How does a protein take hold of a surface where greasy side chains lie interspersed with charges of both signs? It has to cover the hydrocarbon without burying a charge that has no partner. That was the problem posed to a nanobody by a DNA-binding response regulator from Calditrichota, possibly represented here by a single domain. Every structure and outcome was a model's prediction, untested by experiment.

The target sequence: MALVLQIHASMNQPLLKKKRILVIDPDHDFCKSVSLFLEENYSVDIRKGLDYIDHTIILKKIDLLIIEADFADKNLVDLLKRLKENHGNLKILIMYTYFPSDHEIERQIGKGVDDMIAKPFDVYLLKKKVDKLLTPIKNA

The starting nanobody: QVQLQESGGGLVQAGGSLRLSCAASGSTVSSAVITWYRQAPGKQREWVATMVSDDDIHYASSVEGRFTLSRDNAKNTVYLQMNSLKPEDTAVYYCNLDKGVSSYWGQGTQVTVSS

Computed backbone of the complex, before any changes:
């Protein structure tokens, strides 16, 4: 155990520091399923709601927020603006069930996030999007 | 303005084939993530297939081996080839063009498979 970890540390230092993901969705079983899938490569925390979200992001050093969007809730646009203003390095991925017919709200949401994914989704598509957001751009 | 138009649906007997098309205007289908969904009356939307790239295509277990997702970048069109159709494939089929923070949907095309 210890020798294997020491060898990995000496060969590739980024493998020792996992990026941190916060998943927010009122469906706890869904959150657990997403967490179990992503935990192979990331440190994952799950929450049901938005209480103390800014404090949580700072204390847990969250790199990526994956959050269920209720597009009928106009407070979502304001939340996204606040999160981007307060947490400049934070990436945000929105999960949604349907697209609103009001294209202005959709456009404002798109300005406040880094990616979106429609539910239901292929779990491998979620992984691809997460990897892209948390992997250095010039890794080719 | 981006618009997606599905076509190619219709009535077909079980065991038959249909090819659905999703023609895009105002945005390209190249390098987009492409997903087909379907929704039968009174049921939740079901994921059918996703093309992440030309070499990275995934299908729901209910359609794997029968459906093939492809695109023609010159025609800016996405295709879903549906073979060996079953009555349970009856639904409205929707294409989704995922460009990251922009996501586009068609109006849907009806597929009805009679026994």
């Amino acid at each position: 155990m210890a020798l294997v970890l020491q060898i990995h540390a000496s060969m590739n230092q980024p493998l020792l520091k996992k990026k941190r993901i916060l998943v927010i969705d009122p469906d706890h079983d869904f959150c657990k399923s997403v967490s179990l899938f992503l935990e192979e490569n990331y440190s994952v925390d799950i929450r049901k709601g938005l209480d103390y979200i800014d404090h949580t992001i700072i204390l847990k050093k969250i790199d990526l927020l994956i959050i269920e969007a209720d597009f009928a809730d106009k407070n979502l646009v304001d939340l996204l603006k606040r999160l981007k203003e307060n947490h400049g390095n934070l990436k945000i991925l929105i999960m949604y069930t349907y697209f609103p017919s009001d294209h202005e709200i959709e456009r404002q949401i798109g300005k406040g996030v880094d990616d979106m994914i429609a539910k239901p989704f292929d779990v491998y598509l979620l992984k691809k999007k997460v990897d892209k957001l948390l992997t250095p751009i010039k890794n080719a | 303005q981006v618009q997606l138009q599905e076509s190619g649906g219709g009535l077909v007997q079980a065991g038959g084939s249909l090819r659905l098309s999703c023609a895009a205007s105002g945005s390209t289908v190249s390098s987009a993530v492409i997903t087909w969904y379907r929704q039968a009356p009174g049921k939740q939307r079901e994921w059918v297939a996703t093309m992440v790239s030309d070499d990275d295509i995934h299908y729901a277990s209910s359609v794997e081996g029968r459906f093939t997702l492809s695109r023609d970048n010159a025609k800016n069109t996405v295709y879903l080839q549906m073979n060996s159709l079953k009555p349970e494939d009856t639904a409205v089929y929707y294409c989704n063009l995922d460009k990251g923070v922009s996501s586009y949907w068609g109006q849907g095309t009806q597929v009805t498979v009679s026994s």

Residues were numbered sequentially along each chain, without an antibody numbering scheme. Each variant was compared with the baseline, the best design up to that point.

We begin in the binder's CDR3 with G100T. The glycine only grazed the target's D115 and M116. The substitution was computed to be strongly unfavorable. No reliable binding arrangement emerged, perhaps because the loop needed glycine's backbone freedom or had no room for a side chain.

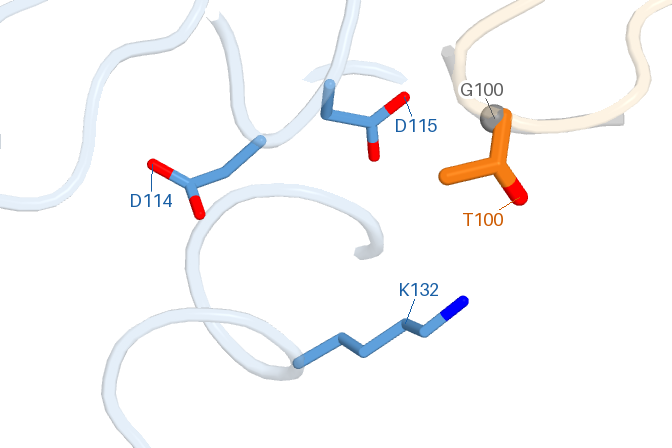
G100T near the target's D114, D115 and K132, with the old side chain gray, the new one orange and target residues blue. In every panel, a dashed line is a polar contact in that particular model; the discussion ignores those that don't recur across predictions.

Next door, V101I lengthened a valine that rested against the target's V113 and D114. Predicted affinity decreased. The model could not place this binder with confidence, hinting that even one extra carbon was hard to accommodate.

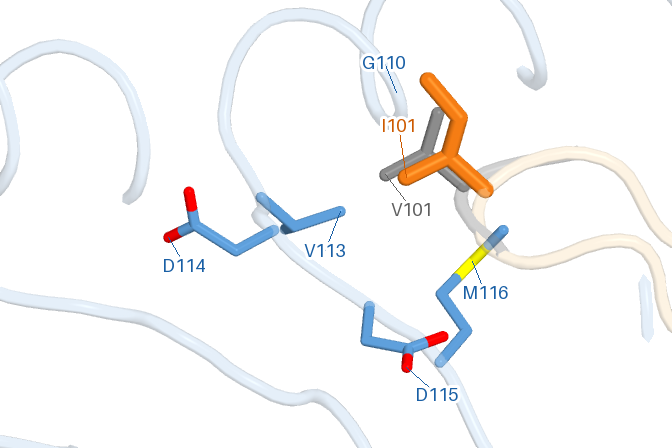
V101I beside the target's V113, D114 and D115.

In CDR1, V33Y replaced a valine that touched the target's L125. This variant came out ahead in the prediction and became the baseline. The tyrosine reached L125, K128 and K129 along a target helix, and the binder's T50 also met L125. Lysine has a long hydrocarbon stem beneath its charge, so the ring probably covered nonpolar surface beyond valine's reach.

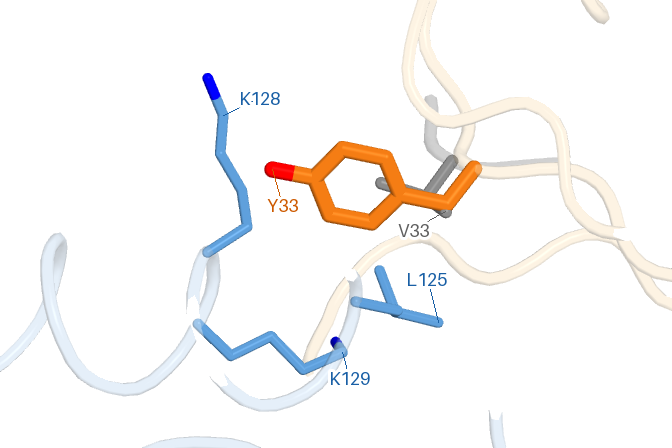
V33Y with the target's L125, K128 and K129.

Y33V/S53N exchanged that ring for valine and altered a CDR2 serine with no steady target contact. The pair was predicted to be damaging. V33 touched only L125 and N53 found no lasting partner, so the lost lysine contacts were the likelier cause.

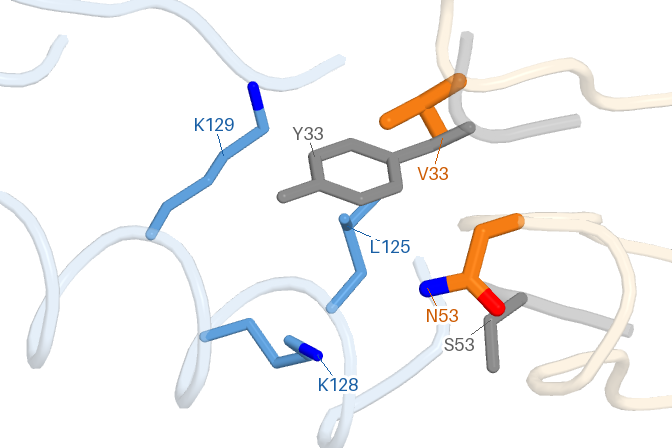
Y33V/S53N, with the target's L125, K128 and K129.

T50S/S103D involved a CDR2 threonine lying against the target's D122 and L125, and a CDR3 serine that hydrogen-bonded to its Y96 and touched F99. Predicted affinity increased, and both substitutions were carried forward. S50 gave up L125 but hydrogen-bonded to D122. D103 kept the serine's contacts and also leaned on Y96, which gained a hydrogen bond from the binder's W105. Either site might have supplied the benefit.

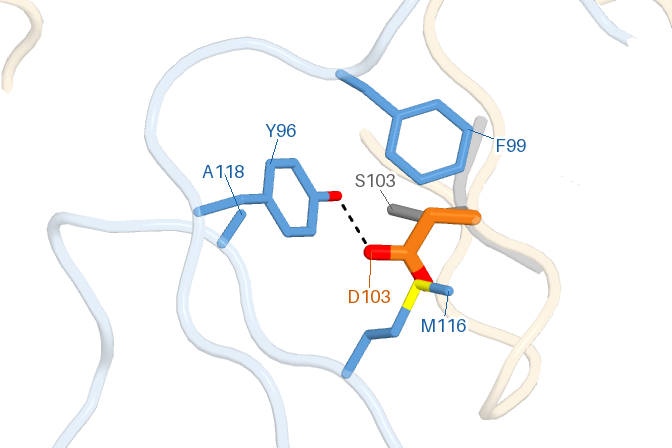
S103D among the target's Y96, F99, M116 and A118.

V101D/D103S put a charge where valine met the target's V113 and D114, and removed the aspartate bonded to its Y96. The variant fell far behind in the prediction, with no dependable placement. A carboxylate near the target's D114 and D115 would plausibly be repelled, although the two effects were not separated.

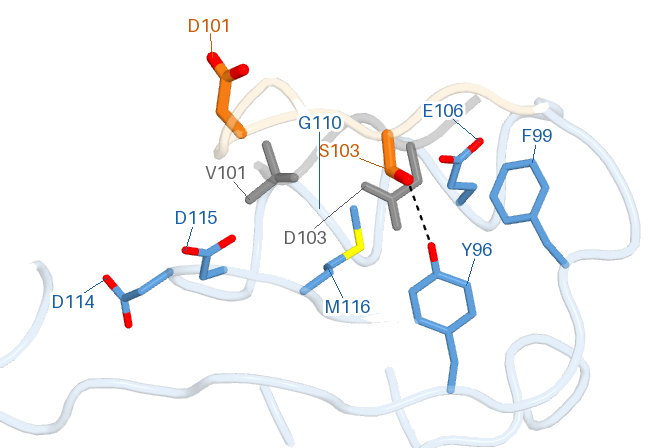
V101D/D103S with the target's Y96, F99, D114 and D115.

In S50T/N96L, the serine had been hydrogen-bonded to the target's D122, while the CDR3 asparagine only brushed the target's Y96. The combination was computed to be favorable, making the baseline V33Y/N96L/S103D. T50 regained L125, the binder's L96 lightly touched the target's Y96 and A118, and D103 reached M116. Better nonpolar coverage seemed likely, without either substitution earning sole credit.

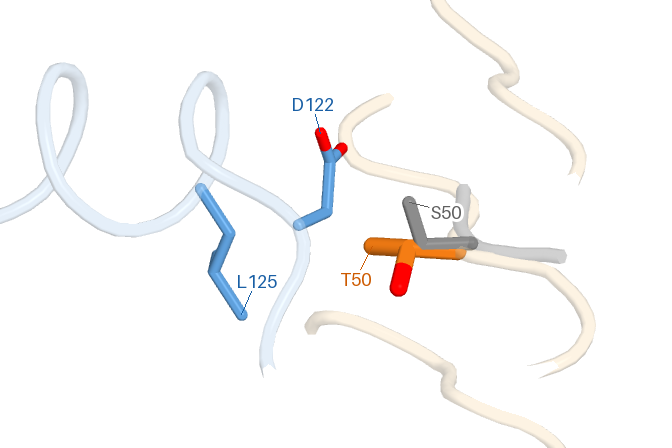
S50T beside the target's D122 and L125.

V52N/D98P changed a CDR2 valine lying on the target's L125 and K128, along with a CDR3 aspartate that formed a salt bridge with K129 but sat near the like-charged D115. Predicted affinity decreased sharply, and the model settled on no trustworthy complex. Polarity against leucine, the lost charge pair or proline's rigid backbone could each have contributed.

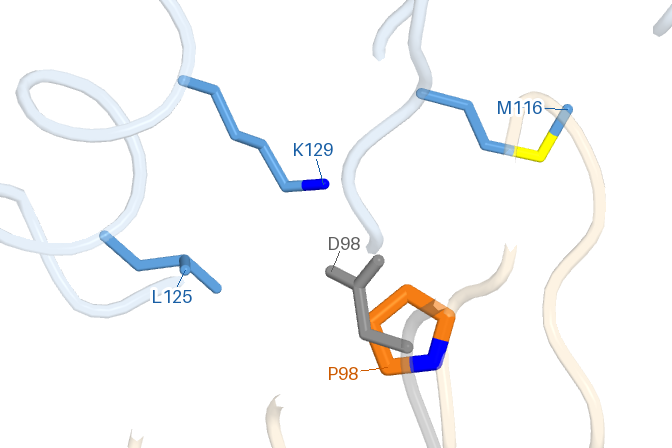
D98P laid onto the earlier design's pose, with the target's M116, L125 and K129.

L96R/G100L enlarged two lightly engaged residues: the leucine near the target's Y96 and A118, and the glycine near D115, M116 and K129. This was predicted to be severely damaging, and the binder's position was left uncertain. The result echoed G100T, though a charge beside nonpolar surface may also have been costly.

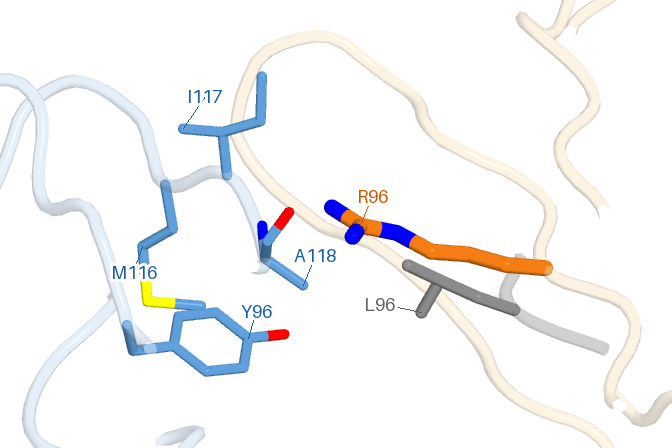
L96R near the target's Y96, M116, I117 and A118.

V52A trimmed the valine touching the target's L125 and K128. It came out behind in the prediction. Alanine kept K128 but lost L125, and the binder's H58 lost a hydrogen bond to the target's D122. Salt bridges appeared from the binder's D54 and D56 to K128, but such pairs compete with water and apparently did not compensate.

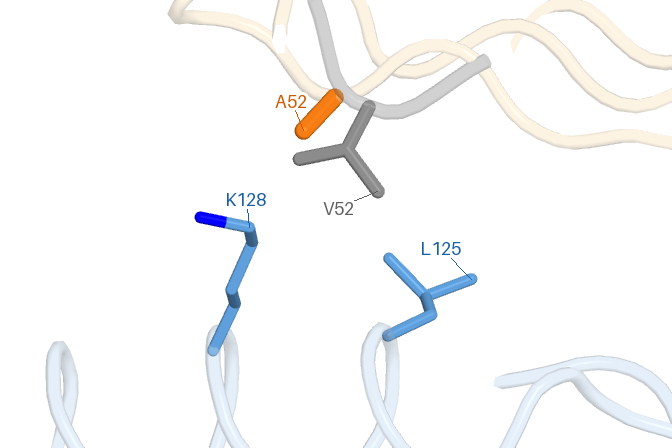
V52A beside the target's L125 and K128.

S102Y/D103R changed a serine without a steady partner and the aspartate contacting the target's Y96 and M116. The computed effect was strongly unfavorable. Y102 remained unengaged. R103 kept the aspartate's contacts, bonded to the M116 backbone and paired with E106, but approached the like-charged K129. The binder's R45, H58 and W105 lost hydrogen bonds, suggesting that the added bulk disturbed the wider interface.

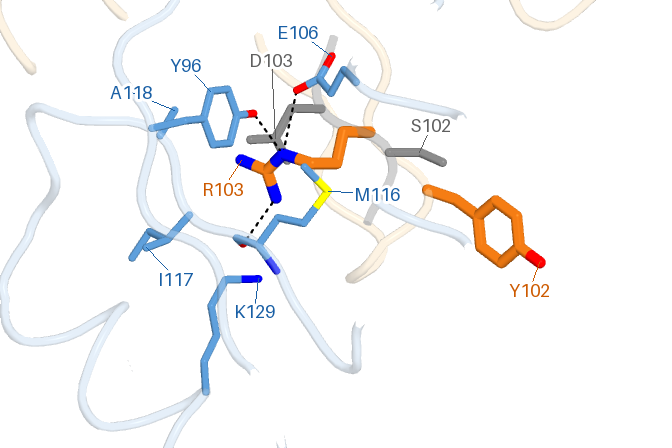
S102Y/D103R with the target's Y96, E106, M116 and K129.

D103Q replaced that same aspartate, bonded to the target's Y96, with a longer, neutral residue. Predicted affinity decreased. Glutamine preserved the bond and added F99 and the M116 backbone, while the binder's H58 lost its bond to D122. The richer local contacts did not explain the result; a short carboxylate may simply have suited the spot.

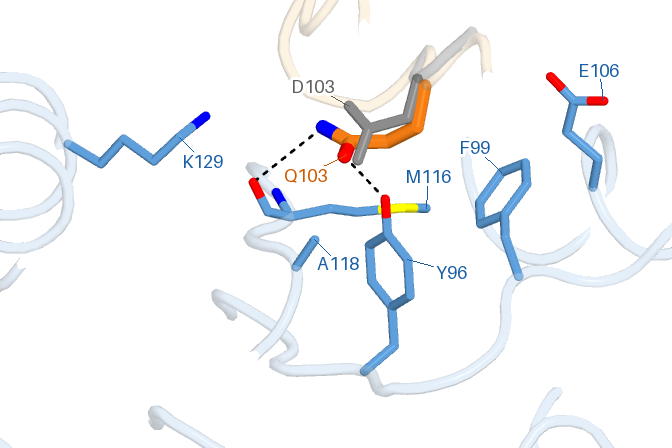
D103Q among the target's Y96, F99 and M116.

D98Q/G100Y replaced the aspartate paired with the target's K129 and the glycine grazing D115, M116 and K129. The prediction put it far behind. Both new residues made only glancing contact, the salt bridge was gone, and the binder's V101 slipped off the target's V113. The loop had probably been displaced, by one substitution or both.

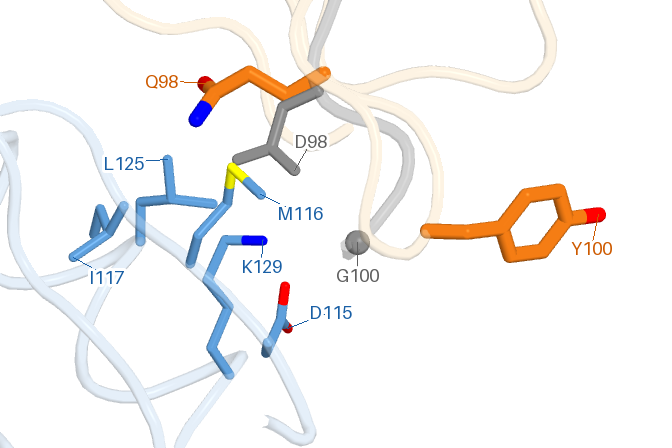
D98Q/G100Y with the target's D115, M116, L125 and K129.

H58G/S102E changed a CDR2 histidine that hydrogen-bonded to the target's D122 and lay against Y124, together with the unengaged serine. Predicted affinity dropped steeply. Neither replacement held a steady contact. Losing the histidine ring was the apparent cost, although glutamate could have added to it.

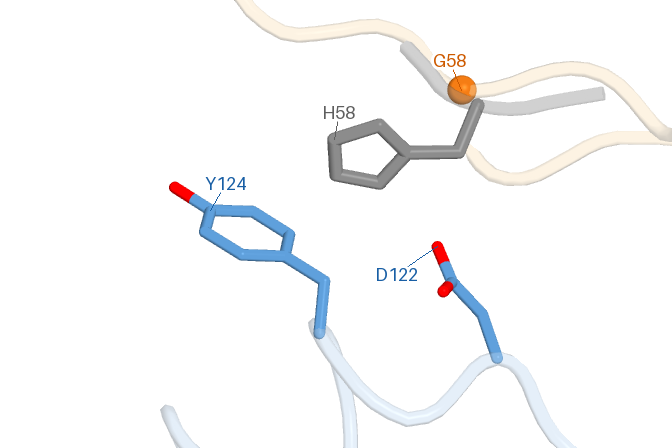
H58G beside the target's D122 and Y124.

V101N made the residue touching the target's V113 and D114 polar. The substitution was computed to be highly unfavorable. Asparagine kept V113 and bonded to the G110 backbone, and the binder's G100 gained a backbone bond with M116, but contact with D114 and the H58 bond to D122 disappeared. Taken with the isoleucine result, this suggested a need for both valine's size and its nonpolar character.

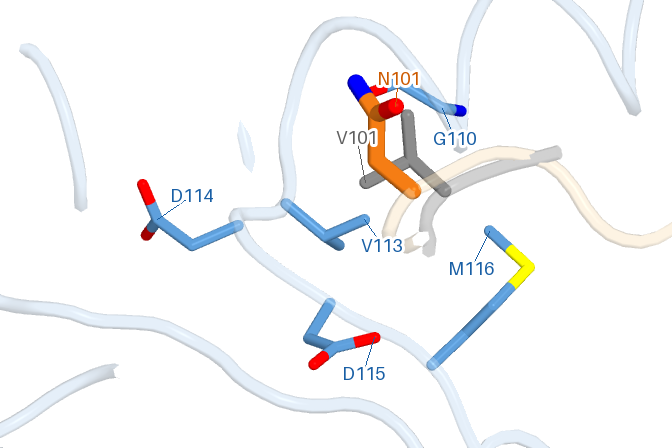
V101N with the target's G110, V113 and D114.

T28S/Y33V altered a CDR1 threonine with no steady contact and the tyrosine spanning the target's L125, K128 and K129. It was predicted to be very damaging, and no convincing complex formed. Removing the ring was the probable cause, though not an isolated one.

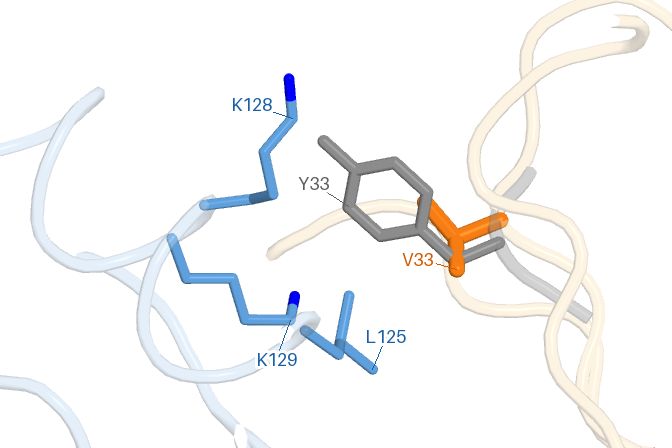
Y33V against the target's L125, K128 and K129.

T35I replaced a CDR1 threonine that just reached the target's L125. It was predicted to be tolerated, with essentially no change, and the baseline stayed. Isoleucine settled against L125 and the binder's T50 bonded to D122, but its Y33 lost K129, W47 lost P120 and H58 lost its bond to D122. Gains and losses seemingly cancelled.

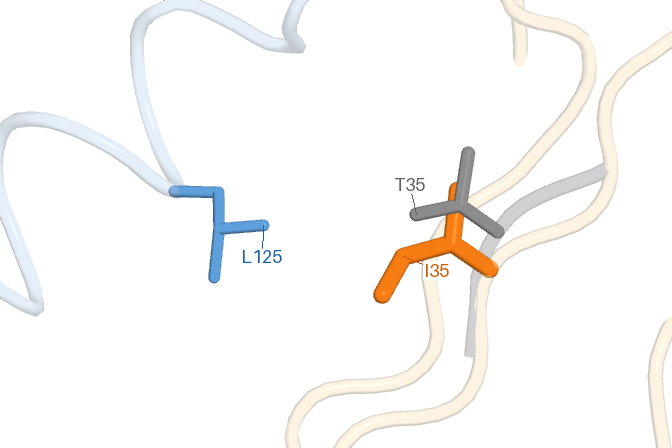
T35I beside the target's L125.

Y33T shortened the tyrosine covering the target's L125, K128 and K129. This variant came out far behind in the prediction. Like valine, threonine reached only L125, supporting the idea that the ring's span across the lysines mattered.

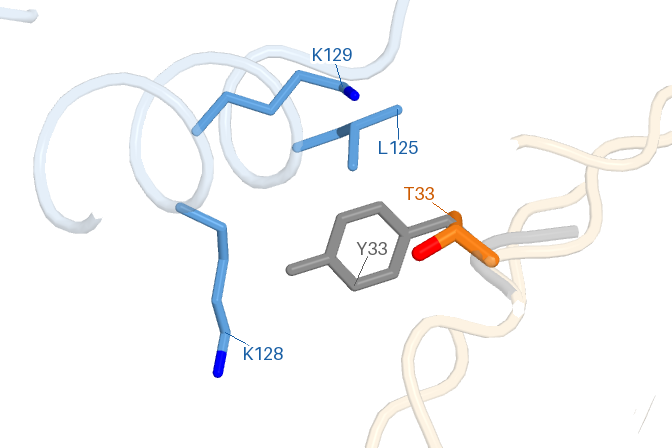
Y33T with the target's L125, K128 and K129.

The best design overall was therefore V33Y/N96L/S103D, which came out far ahead of the start in the prediction and had a confidently modelled interface.

Its sequence: QVQLQESGGGLVQAGGSLRLSCAASGSTVSSAYITWYRQAPGKQREWVATMVSDDDIHYASSVEGRFTLSRDNAKNTVYLQMNSLKPEDTAVYYCLLDKGVSDYWGQGTQVTVSS

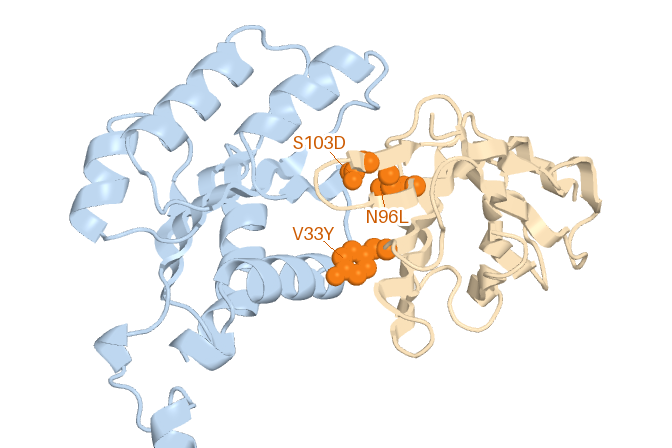
The final complex, with the target pale blue, the binder pale orange and side chains differing from the start as orange spheres.

So what did this target want? Along its helix bearing L125, K128 and K129, the predictions favored broad nonpolar coverage, from an aromatic ring at binder position 33 and valine at 52. The binder's T50 and H58 met the target's D122, with the histidine also covering Y124. In CDR3, the predictions favored glycine at 100, valine at 101 and a short aspartate at 103 bonded to the target's Y96. The binder's D98, paired with K129, and its L96 belonged to the favored design, but neither was changed alone.

The framework carried contacts too, although it was never varied: the binder's Y37 and R45 bonded to target backbone, W47 covered P120 and D122, and W105 lay against the target's Y96, F99 and A118.

The predictions argued against shrinking binder positions 33, 52 or, less certainly, 58, adding a side chain at 100, enlarging 101 or making it polar, and lengthening 103. They also favored judging the interface as a whole, since a new hydrogen bond or salt bridge often came with losses elsewhere.